Engineer: The target is a tail fiber assembly protein from Enterobacteriaceae, possibly just one domain of it, and the binder is a 94-residue minibinder.

The target sequence is MINFKKFTSYTPDEDKSELVEAGVVFLRDENGNDWYECQKFFHENTIKIVYDSDNIVVSISNDVSTLWPVGASVAEIEILPEGVDINGNWMFDGKNVVERVRTADELKAMAESRRTG

The starting binder is SYNDIRSPEDLLRRIAEDLLKMIEEIREGKVAYLAGQGGFKRDGIEFEVELIVEKDDDGEIVARIIVYAENGDEELEEELLEELEEFLEELESQ

Where is the site?

Analyst: It spans the target's Leu19 to Val25, Tyr36, the Val58 to Ser61 strand and the loop beyond it, and Val84 to Ile86. All structures and binding outcomes here are computational estimates, with no measurement behind them. Each step mutates the best binder so far, called the template.

Engineer: What happens with V31F and A32K?

Analyst: Binder Val31 rests against target Asn62, while Ala32 has no steady contact. Predicted affinity falls, and the template stays. The variant has no reliable pose, so neither mutation can be singled out.

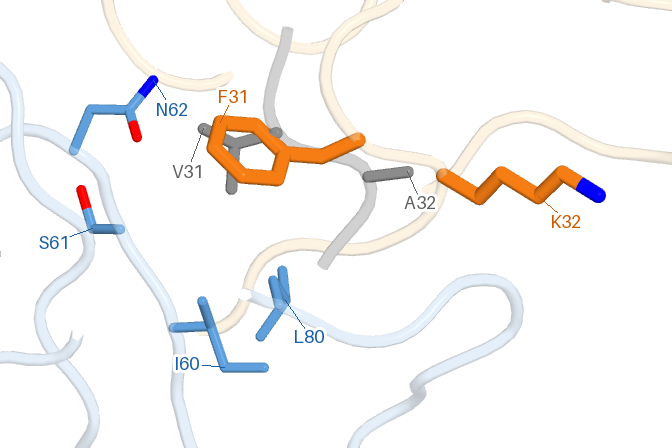
V31F and A32K laid onto the template's pose near target Ile60, Ser61 and Asn62, with old side chains gray, new ones orange and target residues blue. The close-ups each come from a single predicted structure, whose polar contacts are dashed; the text goes by what most predictions agree on, which may be fewer bonds.

Engineer: And G38A with K41R?

Analyst: Binder Gly38 grazes target Trp68, and Lys41 lies against target Gly23, sharing a backbone hydrogen bond. Predicted affinity rises sharply, and both mutations enter the template. Ala38 still only grazes Trp68, while Arg41 keeps the bond and packs against target Val25. Binder Glu25 also gains a hydrogen bond to target Asn62. Arginine's reach may help, or alanine may stiffen the strand.

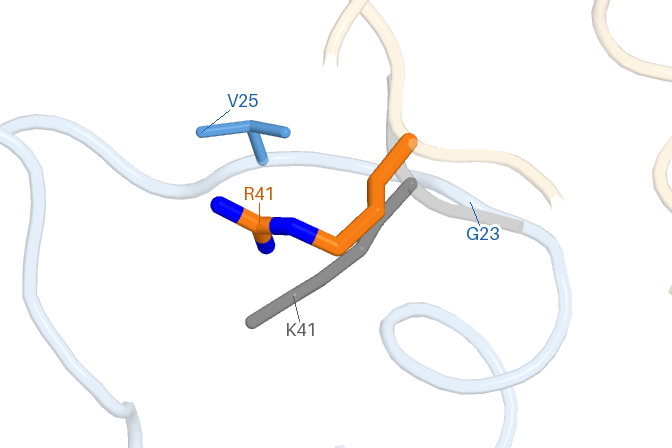
K41R beside target Gly23 and Val25.

Engineer: What about Q37E?

Analyst: Binder Gln37 touches target Ser59 and makes backbone hydrogen bonds with target Thr66 and Trp68. The mutation is predicted to diminish binding greatly and is dropped. No dependable pose emerges, but glutamate is about glutamine's size, so the likely cost is a negative charge in a sheltered spot.

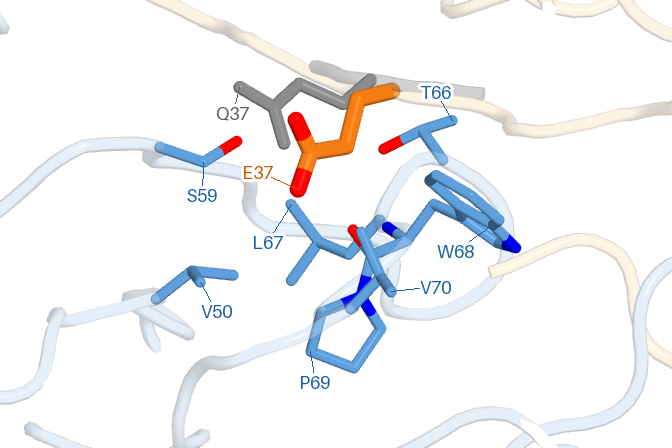
Q37E laid onto the template's pose near target Ser59, Thr66 and Trp68.

Engineer: How do L11Y and L34Y fare?

Analyst: Binder Leu11 sits on target Gly23 and Val24, and Leu34 on target Ser61. Predicted affinity decreases steeply, so both leucines stay. The tyrosines keep those contacts, and Tyr34 adds a hydrogen bond to Ser61, but binder Arg41 leaves target Val25. Either ring might be shifting the fit.

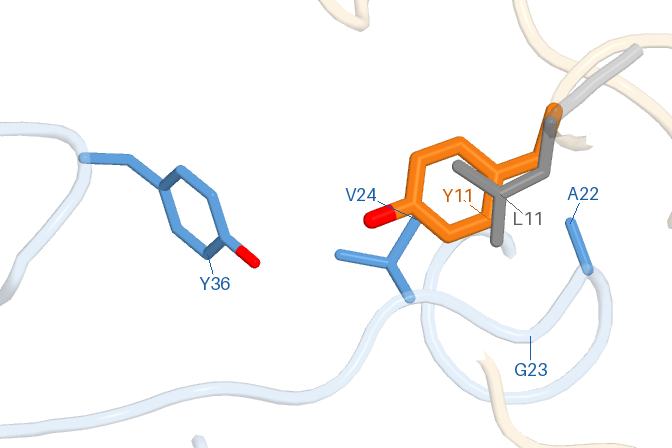
L11Y beside target Ala22, Gly23 and Val24.

Engineer: Suppose Leu34 changes to arginine, L34R, together with P8A.

Analyst: Binder Pro8 lies against target Ala22, and Leu34 against target Ser61. Predicted affinity falls a long way, and the template is unchanged. Ala8 hardly reaches Ala22. Arg34 hydrogen-bonds to target Ser61 and Thr66, but binder Asp18, Glu25 and Tyr33 each lose a contact. The new bonds may not repay that disruption.

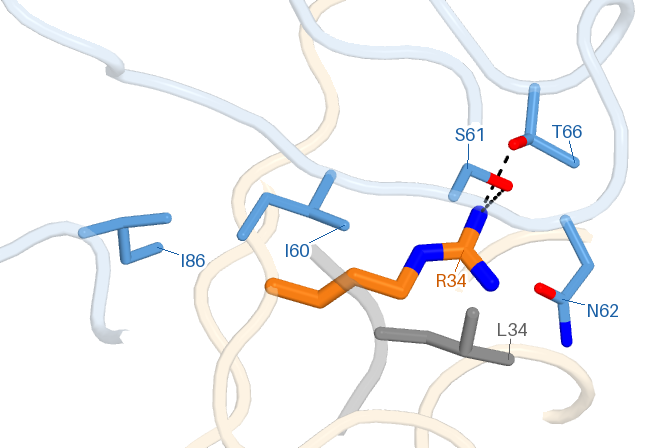
L34R near target Ser61, Asn62 and Thr66.

Engineer: What do P8W and A35W do?

Analyst: Binder Pro8 touches target Ala22. Ala35 pairs its backbone with target Ile60, hydrogen-bonds to Ser59 and packs against Ile86. The pair is predicted to diminish binding severely and is discarded. Trp8 only brushes Ala22, and Trp35 keeps Ser59 and Ile86 but loses the Ile60 pairing. Its bulk may pry the strands apart, though losing the proline could also matter.

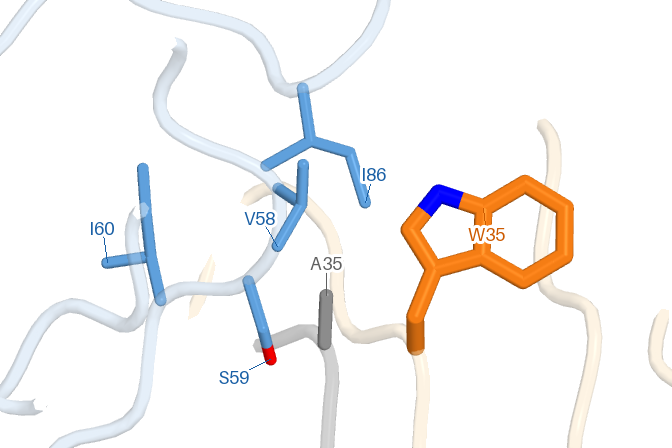
A35W among target Val58, Ser59, Ile60 and Ile86.

Engineer: And Y33L?

Analyst: Binder Tyr33 rests on target Ile60 and Asp85. Predicted affinity decreases greatly, so tyrosine stays. Leucine holds only Asp85, and binder Ala35 loses its hydrogen bond to target Ser59. The long, flat ring probably bridges a gap that leucine cannot.

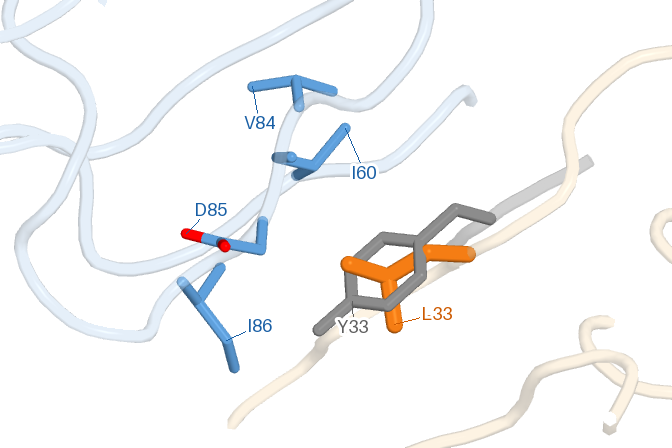
Y33L near target Ile60, Asp85 and Ile86.

Engineer: What does Q37S give?

Analyst: Binder Gln37 has its contact with target Ser59 and its backbone bonds to target Thr66 and Trp68. Predicted affinity increases, and Ser37 joins the template. It gives up Ser59, keeps the Thr66 bond and hydrogen-bonds to Trp68's backbone. A small, uncharged polar side chain seems to fit well where the backbones meet.

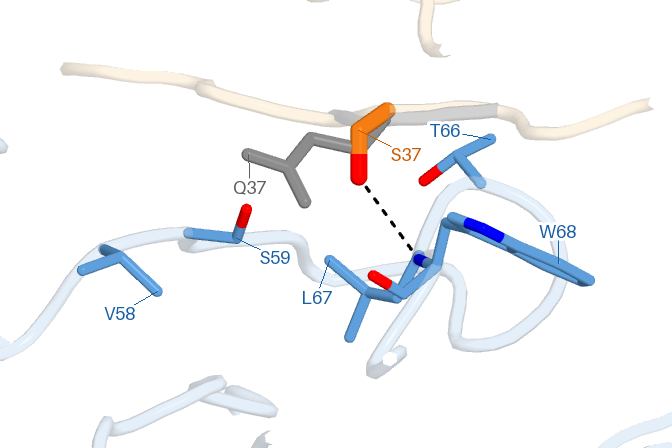
Q37S beside target Ser59, Thr66 and Trp68.

Engineer: How about K21I with R41S?

Analyst: Binder Lys21 forms a salt bridge with target Asp63, while Arg41 bonds to target Gly23's backbone and covers Val25. Predicted affinity falls heavily, and neither mutation is kept. There is no trustworthy pose to inspect. Isoleucine cannot make a salt bridge and serine has little reach, so either loss could be responsible.

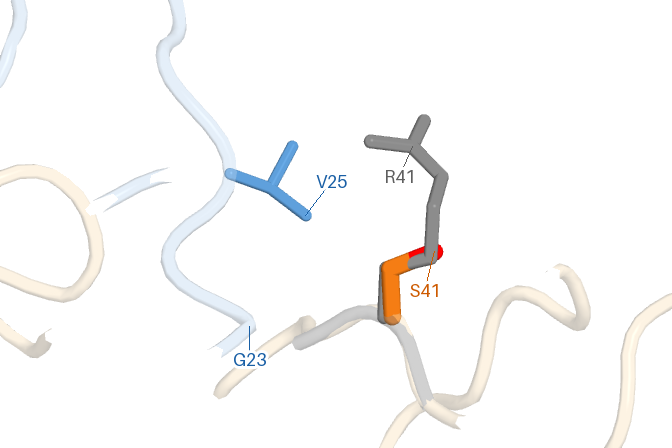
R41S laid onto the template's pose beside target Gly23 and Val25.

Engineer: What comes of D18T?

Analyst: Binder Asp18 leans on target Thr66. The mutation is predicted to diminish binding substantially, so aspartate remains. Threonine still touches Thr66, but binder Tyr33 and Ile52 lose their contacts with target Ile86. A side chain branched near the backbone may sit poorly in this helix, though the local contacts don't explain the result.

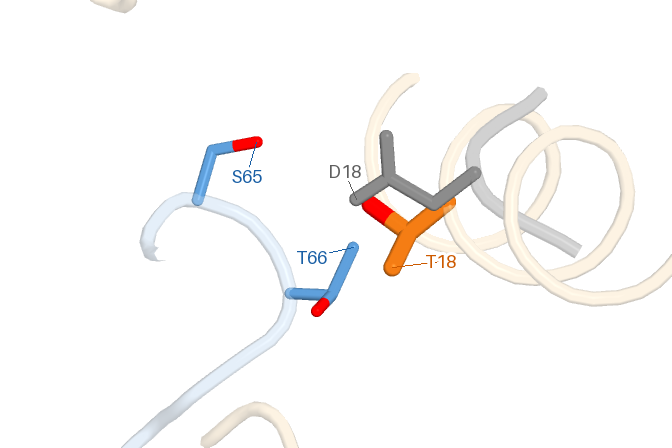
D18T beside target Ser65 and Thr66.

Engineer: And E50D?

Analyst: Binder Glu50 has no lasting contact with the target. Predicted affinity is essentially unchanged, and the template keeps glutamate. Aspartate makes no steady contact either, although binder Ala35 regains a bond to target Ser59. Shortening an unengaged side chain while keeping its charge probably matters little.

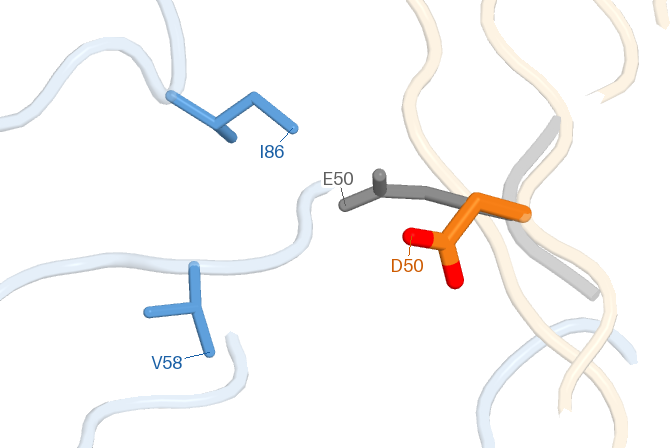
E50D with target Val58 and Ile86.

Engineer: What about A35L?

Analyst: Binder Ala35 pairs with target Ile60's backbone and nestles against target Ile86. Predicted affinity decreases sharply, and alanine stays. Leu35 loses both contacts and merely skims target Ser59, Ile60 and Ser61, while binder Tyr33 loses its hold on Ile60 and Ile86. As with tryptophan, extra bulk appears to keep the backbones apart.

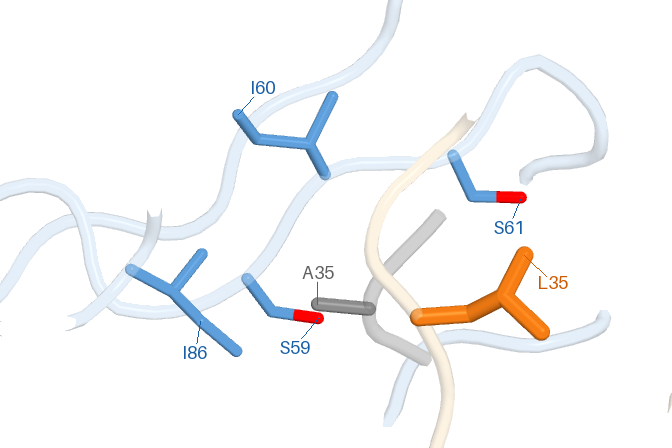
A35L among target Ser59, Ile60, Ser61 and Ile86.

Engineer: How do L11F and L51R turn out?

Analyst: In this template, binder Leu11 touches target Gly23, and Leu51 has no steady contact. Together they are predicted to boost binding, and both are carried forward. Phe11 settles on target Val24, while Arg51 just brushes target Thr66. A nonpolar ring may suit the valine, but the credit can't be divided. The earlier loss with Tyr11 could reflect its hydroxyl or the accompanying L34Y.

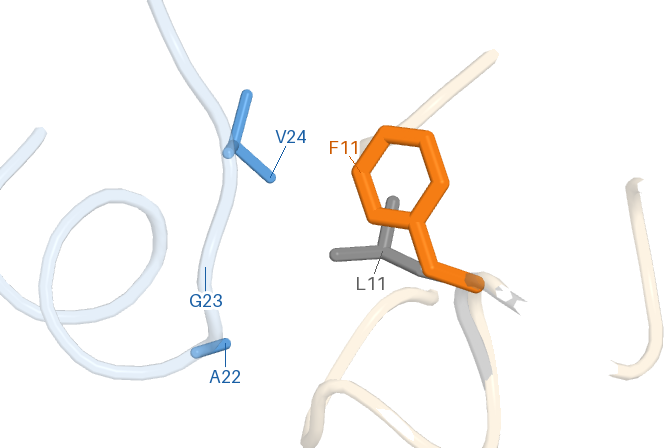
L11F beside target Ala22, Gly23 and Val24.

Engineer: What happens with I5E?

Analyst: Binder Ile5 lies against target Val24. Predicted affinity falls steeply, so isoleucine remains. The variant's pose is uncertain, but putting a charge on this nonpolar patch plausibly costs both packing and contact with water.

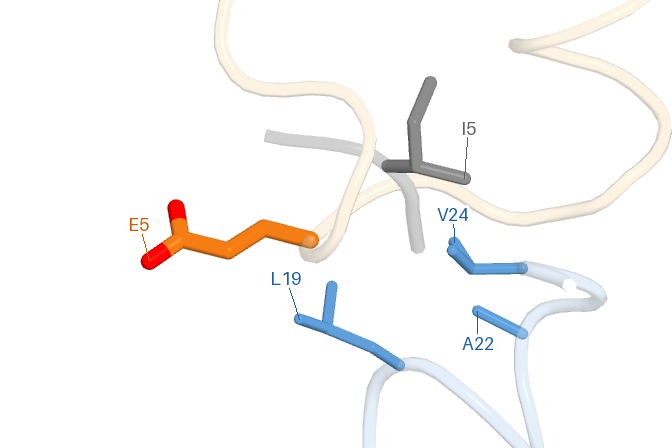
I5E laid onto the template's pose near target Leu19, Ala22 and Val24.

Engineer: And Y33F with S37I?

Analyst: Binder Tyr33 covers target Ile60 and Asp85 and hydrogen-bonds to target Ile86's backbone. Binder Ser37 pairs its backbone with target Thr66 and Trp68. Predicted affinity decreases greatly, and the template stands. With no credible pose, the cause is open: phenylalanine lacks the hydroxyl, and branched isoleucine may crowd the paired backbones.

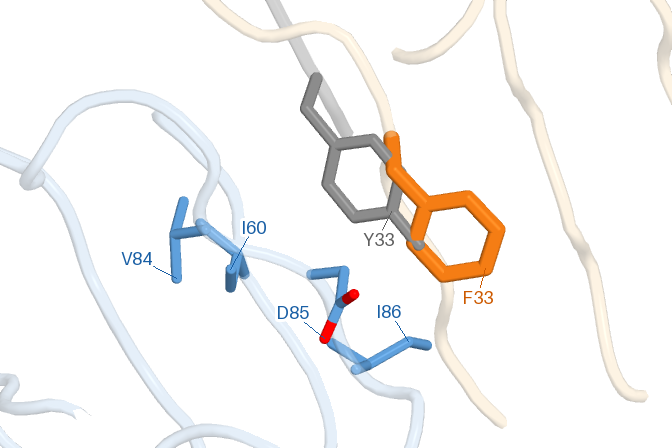
Y33F laid onto the template's pose near target Ile60, Asp85 and Ile86.

Engineer: What do R41Y and L80V give?

Analyst: Binder Arg41 holds target Gly23 and Val25, while binder Leu80 has no steady target contact. The pair is predicted to diminish binding strongly and is set aside. Tyr41 keeps both partners, but binder Glu46 leaves target Val25, Glu48 leaves target Trp68, and Asp18 nears the like-charged target Asp63. Arginine may have been organizing the nearby glutamates, or Val80, still unengaged, may weaken the binder's second helix.

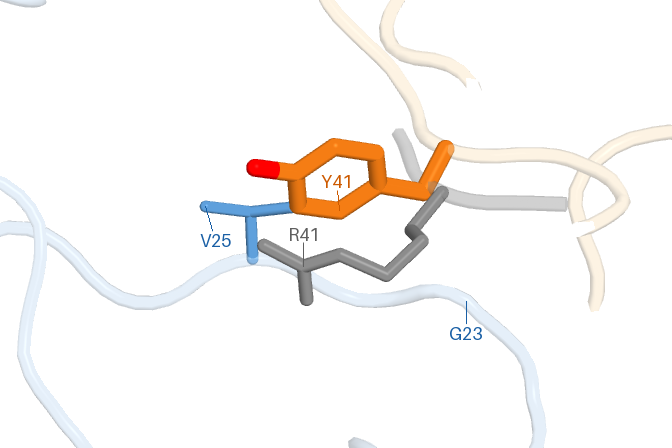
R41Y beside target Gly23 and Val25.

Engineer: How about S7N with G36A?

Analyst: Binder Ser7 grazes target Ala22, and Gly36 lightly touches target Ser59, Ile60, Thr66 and Leu67. Predicted affinity holds about level, so the template stays. Asn7 still only grazes Ala22, and Ala36 packs against Thr66. Contacts made elsewhere seem to offset those lost, such as binder Ile5 on target Val24.

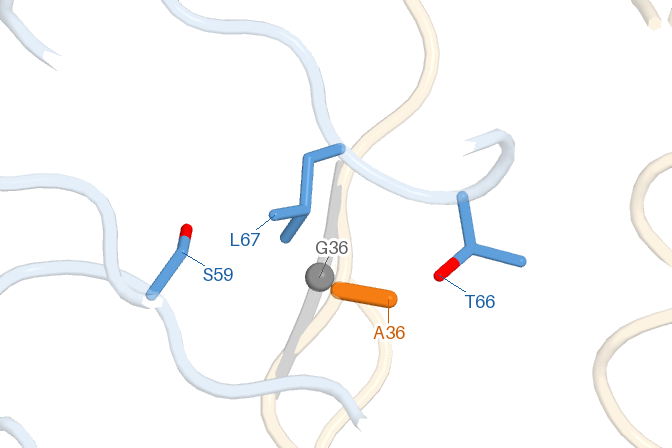
G36A beside target Ser59, Thr66 and Leu67.

Engineer: Which design is best overall?

Analyst: The template carrying L11F, Q37S, G38A, K41R and L51R. Its predicted affinity is far above the starting binder's, and its interface is modelled with confidence.

Its sequence is SYNDIRSPEDFLRRIAEDLLKMIEEIREGKVAYLAGSAGFRRDGIEFEVERIVEKDDDGEIVARIIVYAENGDEELEEELLEELEEFLEELESQ

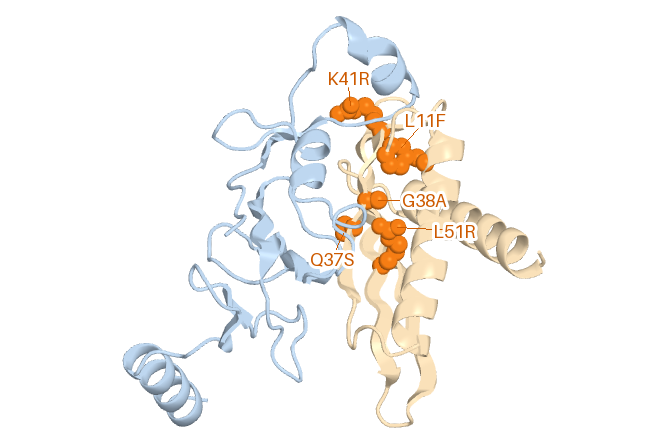
The whole final complex, with the target pale blue, the binder pale orange and side chains that differ from the start as orange spheres.

Engineer: So what does this target want from a binder?

Analyst: The predictions favor a closely fitted strand, with backbone bonds from binder positions 35, 37 and 41 to target Ile60, Thr66, Trp68 and Gly23. That means small alanine at 35 and uncharged serine at 37. They also favor tyrosine at 33, spanning target Ile60, Asp85 and Ile86, nonpolar Ile5 against target Val24, and Asp18 beside target Thr66.

Less certain, because they changed only in pairs, are the binder's Phe11 on target Val24, Arg41 on Val25, Pro8 on Ala22, Leu34 on Ser61 and Lys21 bridging to Asp63. The predictions argue against bulk at binder position 35, negative charge at 5 or 37, leucine at 33, threonine at 18, and hydrogen bonds gained at the expense of the surrounding fit.